Mutations in a minibinder against a Veillonella methyltransferase

The target was a class I SAM-dependent methyltransferase from Veillonella.

Target sequence: MKARPMMDRLEAVFDIVPHAESIADIGTDHGYLAVELIVRGKAKRVIAGDVHKGPLESAKSYVTSRGLSNVIDCRLGDGLQVTKKGELNGAICCGMGGFLMRDIVENGPEPLEFYVLQPQNGQAELRQYMVEKGYRIVKEIIMKDMGKMYTAFVAVRSDCVDTYGDNASYSIHSDDALYDTLPKTSILWSVGALLAKEKPALWNEYVDFLIYQRQCALDGMTVELSHTEKYKQLQHEIDELASLR

Starting binder sequence: SSMSAEELGRRLKEEAAKSGEVDKKDLMAIAVFQPPEGQVSRENAEIIAEFLKQRAEENPEAYGPLLRIVEEYLS

Structure prediction before any mutation:
Amino acid sequence: MKARPMMDRLEAVFDIVPHAESIADIGTDHGYLAVELIVRGKAKRVIAGDVHKGPLESAKSYVTSRGLSNVIDCRLGDGLQVTKKGELNGAICCGMGGFLMRDIVENGPEPLEFYVLQPQNGQAELRQYMVEKGYRIVKEIIMKDMGKMYTAFVAVRSDCVDTYGDNASYSIHSDDALYDTLPKTSILWSVGALLAKEKPALWNEYVDFLIYQRQCALDGMTVELSHTEKYKQLQHEIDELASLR
Amino acid sequence: SSMSAEELGRRLKEEAAKSGEVDKKDLMAIAVFQPPEGQVSRENAEIIAEFLKQRAEENPEAYGPLLRIVEEYLS
Repeated sequence: MKARPMMDRLEAVFDIVPHAESIADIGTDHGYLAVELIVRGKAKRVIAGDVHKGPLESAKSYVTSRGLSNVIDCRLGDGLQVTKKGELNGAICCGMGGFLMRDIVENGPEPLEFYVLQPQNGQAELRQYMVEKGYRIVKEIIMKDMGKMYTAFVAVRSDCVDTYGDNASYSIHSDDALYDTLPKTSILWSVGALLAKEKPALWNEYVDFLIYQRQCALDGMTVELSHTEKYKQLQHEIDELASLR
Repeated sequence: SSMSAEELGRRLKEEAAKSGEVDKKDLMAIAVFQPPEGQVSRENAEIIAEFLKQRAEENPEAYGPLLRIVEEYLS
């Protein structure tokens, strides 16, 4: 059975996944990423989890059609609760809200060595949570898929940074404490401090999108609302984002 | 209101889908005033209501139901 191509979003996530013995793909998207993790050598074993039977059965069918049922285990359940202490090096969560991802990490059986996270919202709060729990954010990316922009990041448990600091797609020295000294009020928790430092190829388009969101909200407010603290806050954020370009 | 920001957002998206005439940019703009968890502040909910009032003047069939959901939240 021939491999099916992954969406551009999943390919970009794949590129930043650390090499490890065992990795979970939580909220698996038809098993595409799980299969690629094995076939392309990022992992030797994968747990593909989902709370919904339909997507999980689709993933199981694809895994079986690729002859990989012996190394990819599809499990129905809530987040990382489908796993046991000692089973995993890390986990991947894509396409969820940031507070759901926080709960998945918090309610898992153990703090994993790394997480690869693509939150749809709550990015600042999720970044702050990971750092507060003793993780180092070591890589961030911007990606575009079917006209939509996404971000993702890799968080490594601080005692494992030397293990995962050299990856095929990136090398990040563990001495960079960029987030450790970042005031909690900084917009960089929302934007991505590593993204602002690297300014990758999609950087300007990403910043323009963040500005556009805020401008759409401001454009809908009346003149009388232009005196509110929220209006002033949004204008200030637009100015900050413009300065980051 | 005891409704969470997440529930308010869900109700607005579901109601908007019924008519098919609510601009996705308007839903994106409204989301700027909603926190990712917890409650929408009274100030932000009033901003959302005013935003929707303007749109409902132009398309009451599409935006009127959304405005009513936010007014319920405010009451």

All structures were predicted, and each gain or loss in binding was likewise computed rather than measured.

The first design carried F51I and was predicted to bind far more tightly than the start. In the binder's third helix, F51 had rested against target G220, whereas isoleucine reached both G220 and M221. Glycine leaves a helix backbone exposed, and a compact branched side chain probably fitted that shallow surface better than a ring. The mutation was kept, although binder A29 lost target A217 and binder E50 came near the like charge of target E224.

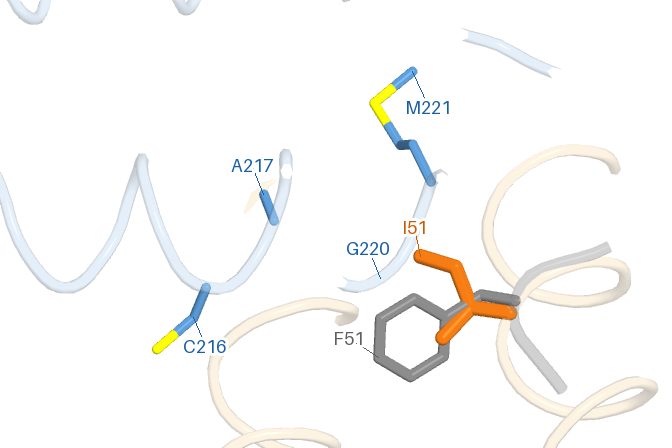
F51I beside target C216, A217, G220 and M221, with the old side chain gray, the new one orange and target residues blue. Here and below, any dashes link polar atoms that lie close in one sampled model; the discussion ignores those that don't recur across predictions.

Adding S4T/N44D/A49L was computed to be favorable. N44, in the binder's third helix, had only grazed target K230, and aspartate formed a salt bridge with it. Binder positions 4 and 49 had no stable target contact before or after, so the charge pair was the likeliest explanation, though it was never isolated. All three mutations were carried forward.

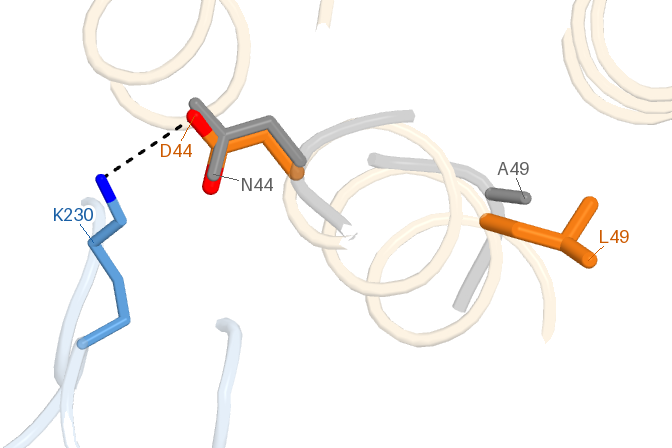
N44D and A49L, shown with target K230.

I47D/I51F ranked far lower than the best design so far. Binder I47, also in the third helix, had nestled against target M221, L225 and K230; aspartate merely brushed L225, H227 and T228. The restored phenylalanine met target G220 and L225 but not M221, and the binder shifted. Placing a charge in a hydrophobic patch probably compounded the cost of undoing F51I.

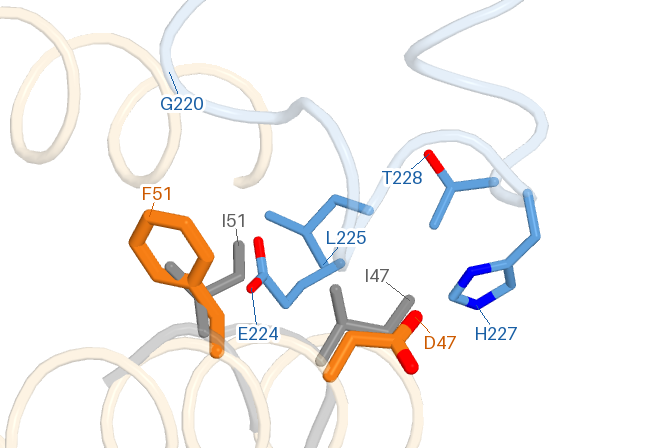
I47D/I51F near target G220, E224, L225, H227 and T228, with the old binder laid onto the new pose.

The loop mutations P36R/E37F were predicted to diminish binding sharply. Binder P36 had lain against target F99, N121 and G122, while E37 touched F99 and paired with target R102. Arginine instead sat near the like charge of target K230, and phenylalanine leaned on target E125. The loop had thus exchanged its packing and salt bridge for a probable repulsion.

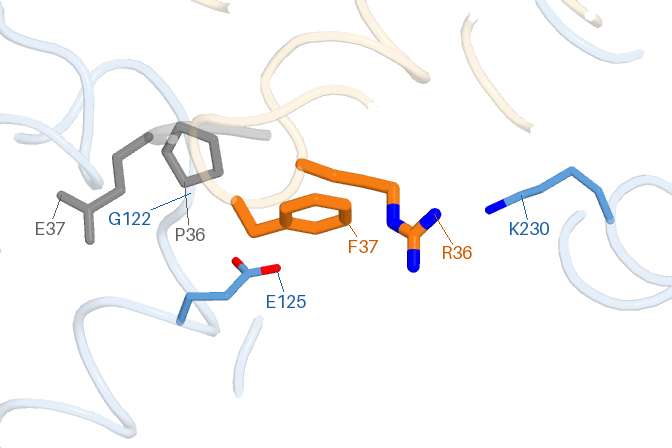
P36R/E37F near target G122, E125 and K230, with the old binder superimposed on the new pose.

V32W/I51L was computed to be strongly unfavorable. In the binder's second helix, tryptophan kept valine's contacts with target A217 and L234 and added R214, but neighboring binder F33 lost L234. Leucine at 51 only skimmed target G220, M221 and L225. Crowding by the indole and looser packing by leucine could both have contributed.

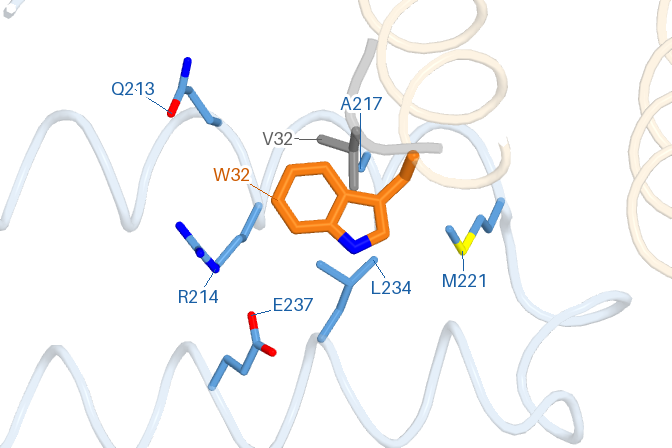
V32W among target Q213, R214, A217, M221, L234 and E237.

The design with A29K/Q54R ranked much lower. Binder A29 had sat against target C216, and binder Q54 had hydrogen-bonded to target T222. The mutant could not be placed reliably, so there were no new contacts to interpret. Lysine may have been too long for the space alanine occupied, but that remained a guess.

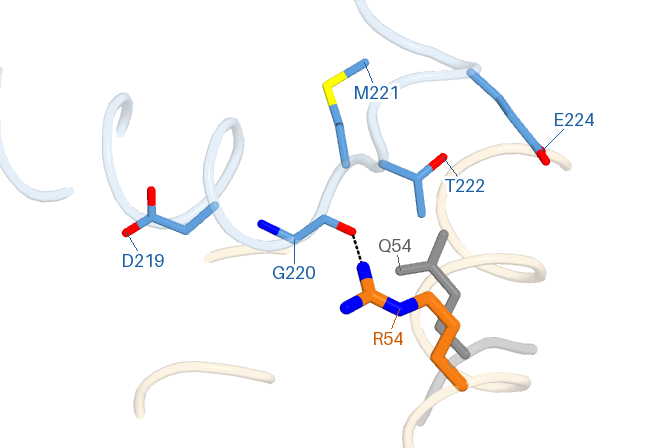
Q54R with target D219, G220, M221, T222 and E224.

With P36S/I51F, the binder was predicted to bind far more weakly. Serine retained target F99 but gave up proline's contacts with N121 and G122, and it may have loosened the loop. Phenylalanine at 51 touched only target G220, and both it and binder I47 lost target M221.

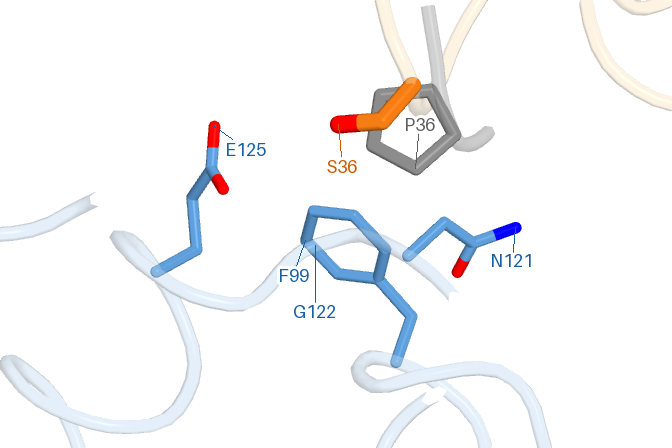
P36S beside target F99, N121, G122 and E125.

E37L alone was computed to be unfavorable. Leucine still lay against target F99 but could not replace the salt bridge to target R102. Although a few contacts changed elsewhere, this single mutation suggested that the loop glutamate mattered for its charge as well as its packing.

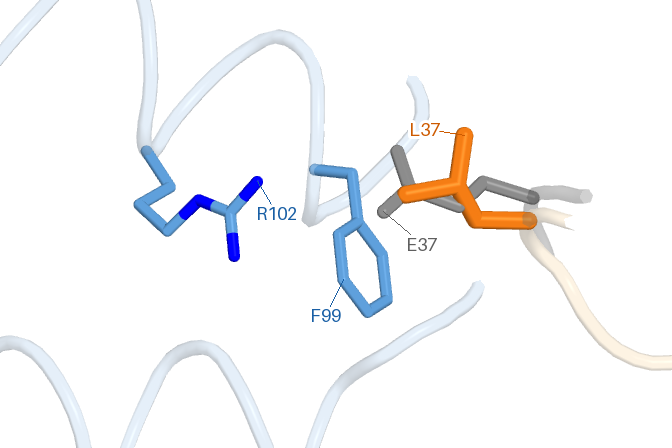
E37L with target F99 and R102.

A large drop in binding was predicted for F33K/E37I/I51T. F33, in the binder's second helix, had occupied a site formed by target A217, M221, K230 and L234. No dependable arrangement emerged for the mutant. Chemically, it put a positive charge into that largely hydrophobic site, removed the partner of target R102, and made position 51 smaller and more polar; any of these could have hurt.

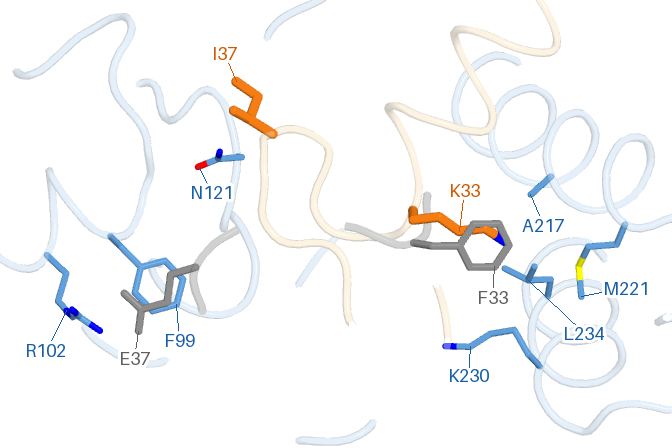
F33K and E37I laid onto the earlier design's pose, with target F99, R102, N121, A217, M221, K230 and L234.

M28Y/E37D/D44E ranked far below the best design so far. Binder M28 had stretched from the second helix across target F209, Q213 and C216, and tyrosine traded Q213 for Y212. E44 preserved the salt bridge to target K230, but D37 lost the one to target R102, presumably because aspartate was too short. Binder Q54 also lost its hydrogen bond, and the costs could not be separated.

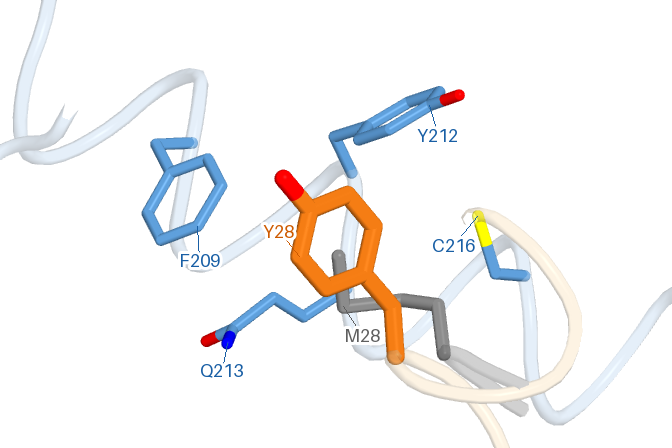
M28Y against target F209, Y212, Q213 and C216.

On its own, E37F was predicted to diminish binding. The ring contacted target F99 and E125, but the salt bridge to R102 disappeared and binder P36 came off F99. As with leucine, hydrophobic contact apparently did not repay the lost charge pair. The penalty was milder than for P36R/E37F, implying that P36R had added harm of its own.

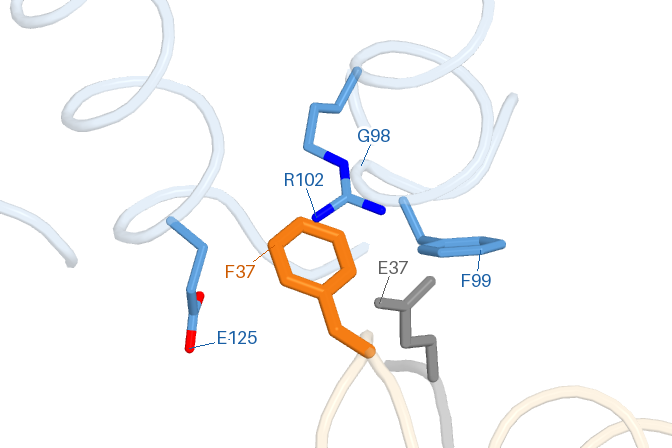
E37F near target G98, F99, R102 and E125.

V32M/F33P/D44L was computed to be highly unfavorable. The binder docked differently, with M32 on target G220, L44 on target A217 and P33 scarcely reaching target C216. The aromatic packing of binder F33 and the salt bridge of D44 were both gone, and proline may also have distorted the second helix.

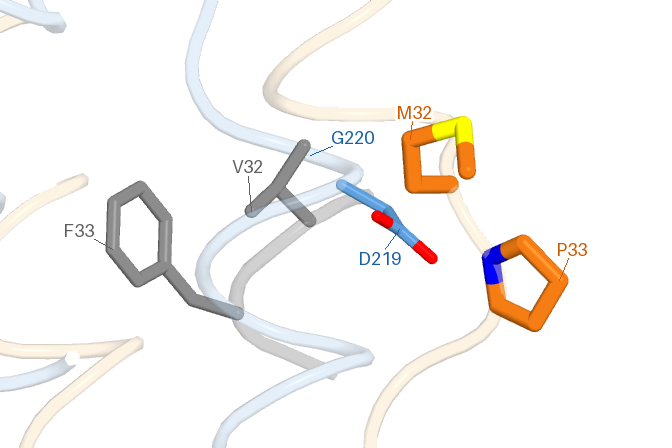
V32M and F33P near target D219 and G220, with the old binder overlaid on the new pose.

E50A left the ranking essentially unchanged and was not kept. The glutamate, in the binder's third helix, had rested on target L225, which alanine hardly reached. Either that contact was worth little, or its loss was offset by removing an acid from the vicinity of target E224.

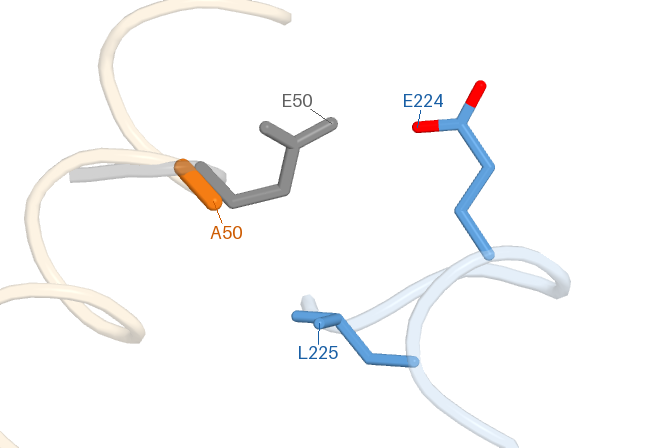
E50A beside target E224 and L225.

Q34L/E50R was predicted to boost binding. Arginine kept the contact with target L225 and added a salt bridge to target E224, while binder loop position 34 made no persistent contact in either form. Binder I47 lost target L225, and the hydrogen bond from Q54 moved from target T222 to E224. The complementary charge plausibly explained the gain, though Q34L could have contributed. Both mutations entered the best design so far.

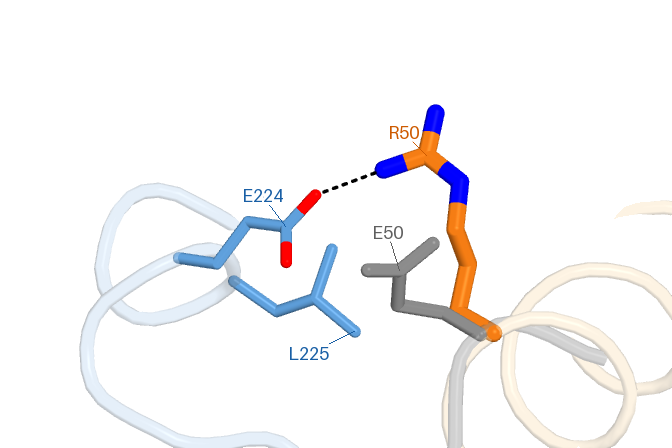
E50R beside target E224 and L225.

Made on that background, P36I/E37I/I47W ranked far lower. Its placement on the target was too uncertain to read contacts from. It removed the loop proline and the acid facing target R102, and it put a much larger side chain where binder I47 had fitted against target M221 and K230.

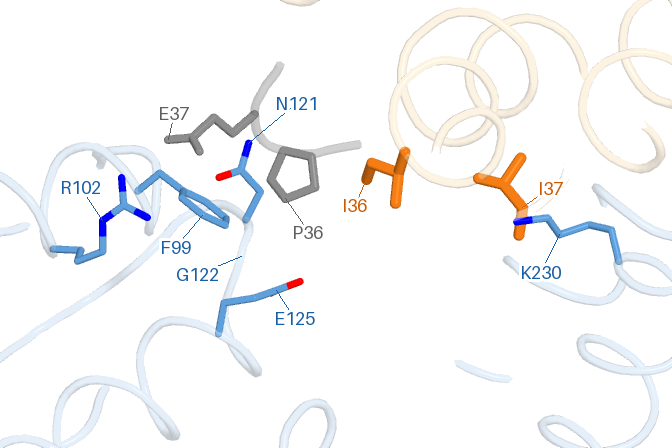
P36I and E37I laid onto the earlier design's pose, with target F99, R102, N121, G122, E125 and K230.

The V32W/E37Y design was predicted to bind much more weakly. Tryptophan spread over target Q213, R214, A217 and L234, and once again binder F33 lost L234, suggesting that the two rings competed for room. Tyrosine at 37 gave up target F99 and R102 without finding another partner. A new salt bridge from binder K25 to target D219 evidently did not compensate.

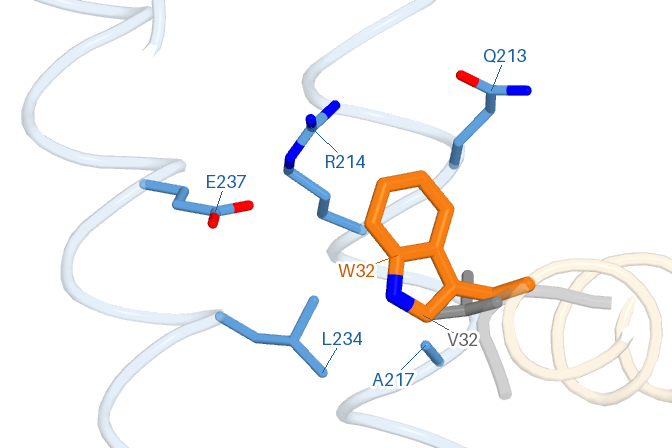
V32W among target Q213, R214, A217, L234 and E237.

K25Y/M28F/Q54Y was computed to be very unfavorable. In the binder's second helix, Y25 kept lysine's contacts with target Y212 and C216 and gained a hydrogen bond to D219, while F28 lost methionine's contacts with target F209 and Q213. Y54 retained the hydrogen bond to target E224. A rigid ring at 28 may have followed the surface less well, but the contacts did not fully explain so large a drop.

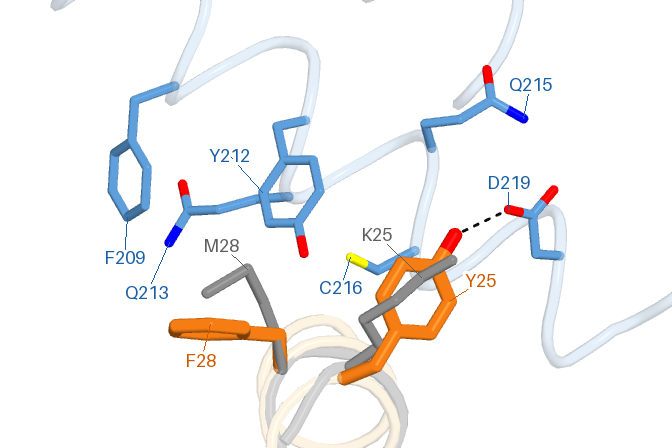
K25Y and M28F with target F209, Y212, Q213, Q215, C216 and D219.

The best design overall carried S4T/Q34L/N44D/A49L/E50R/F51I. It ranked far higher than the start, and its interface was predicted with confidence.

Final binder sequence: SSMTAEELGRRLKEEAAKSGEVDKKDLMAIAVFLPPEGQVSREDAEIILRILKQRAEENPEAYGPLLRIVEEYLS

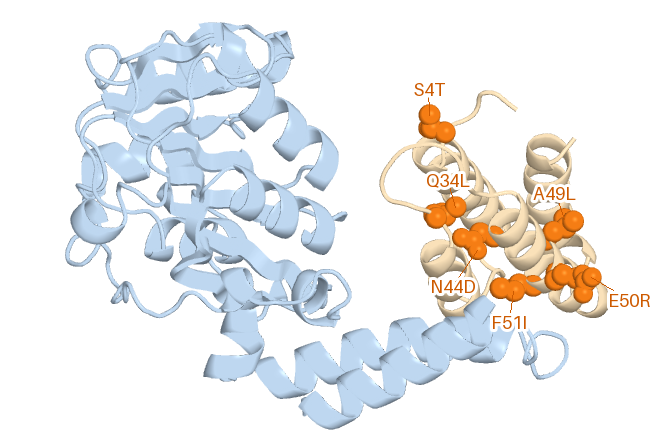
The final complex, with the target pale blue, the binder pale orange and side chains that differ from the start as orange spheres.

The predictions favored a closely fitted hydrophobic core against the target's helical surface from F209 to L234. On the binder, that meant flexible methionine at 28, small residues at 29 and 32, phenylalanine at 33, and isoleucines at 47 and 51 against target M221. Only I51 was established by a single mutation; the other preferences were inferred from combined changes.

Around that core, the predictions favored complementary charges: binder glutamate at 37 for target R102, aspartate at 44 for target K230, and arginine at 50 for target E224, with proline at 36 seating the loop against target F99, N121 and G122. They disfavored designs that put charge or proline into the core, placed bulky rings at 28, 32, 47 or 51, or replaced E37 with a hydrophobic or shorter side chain.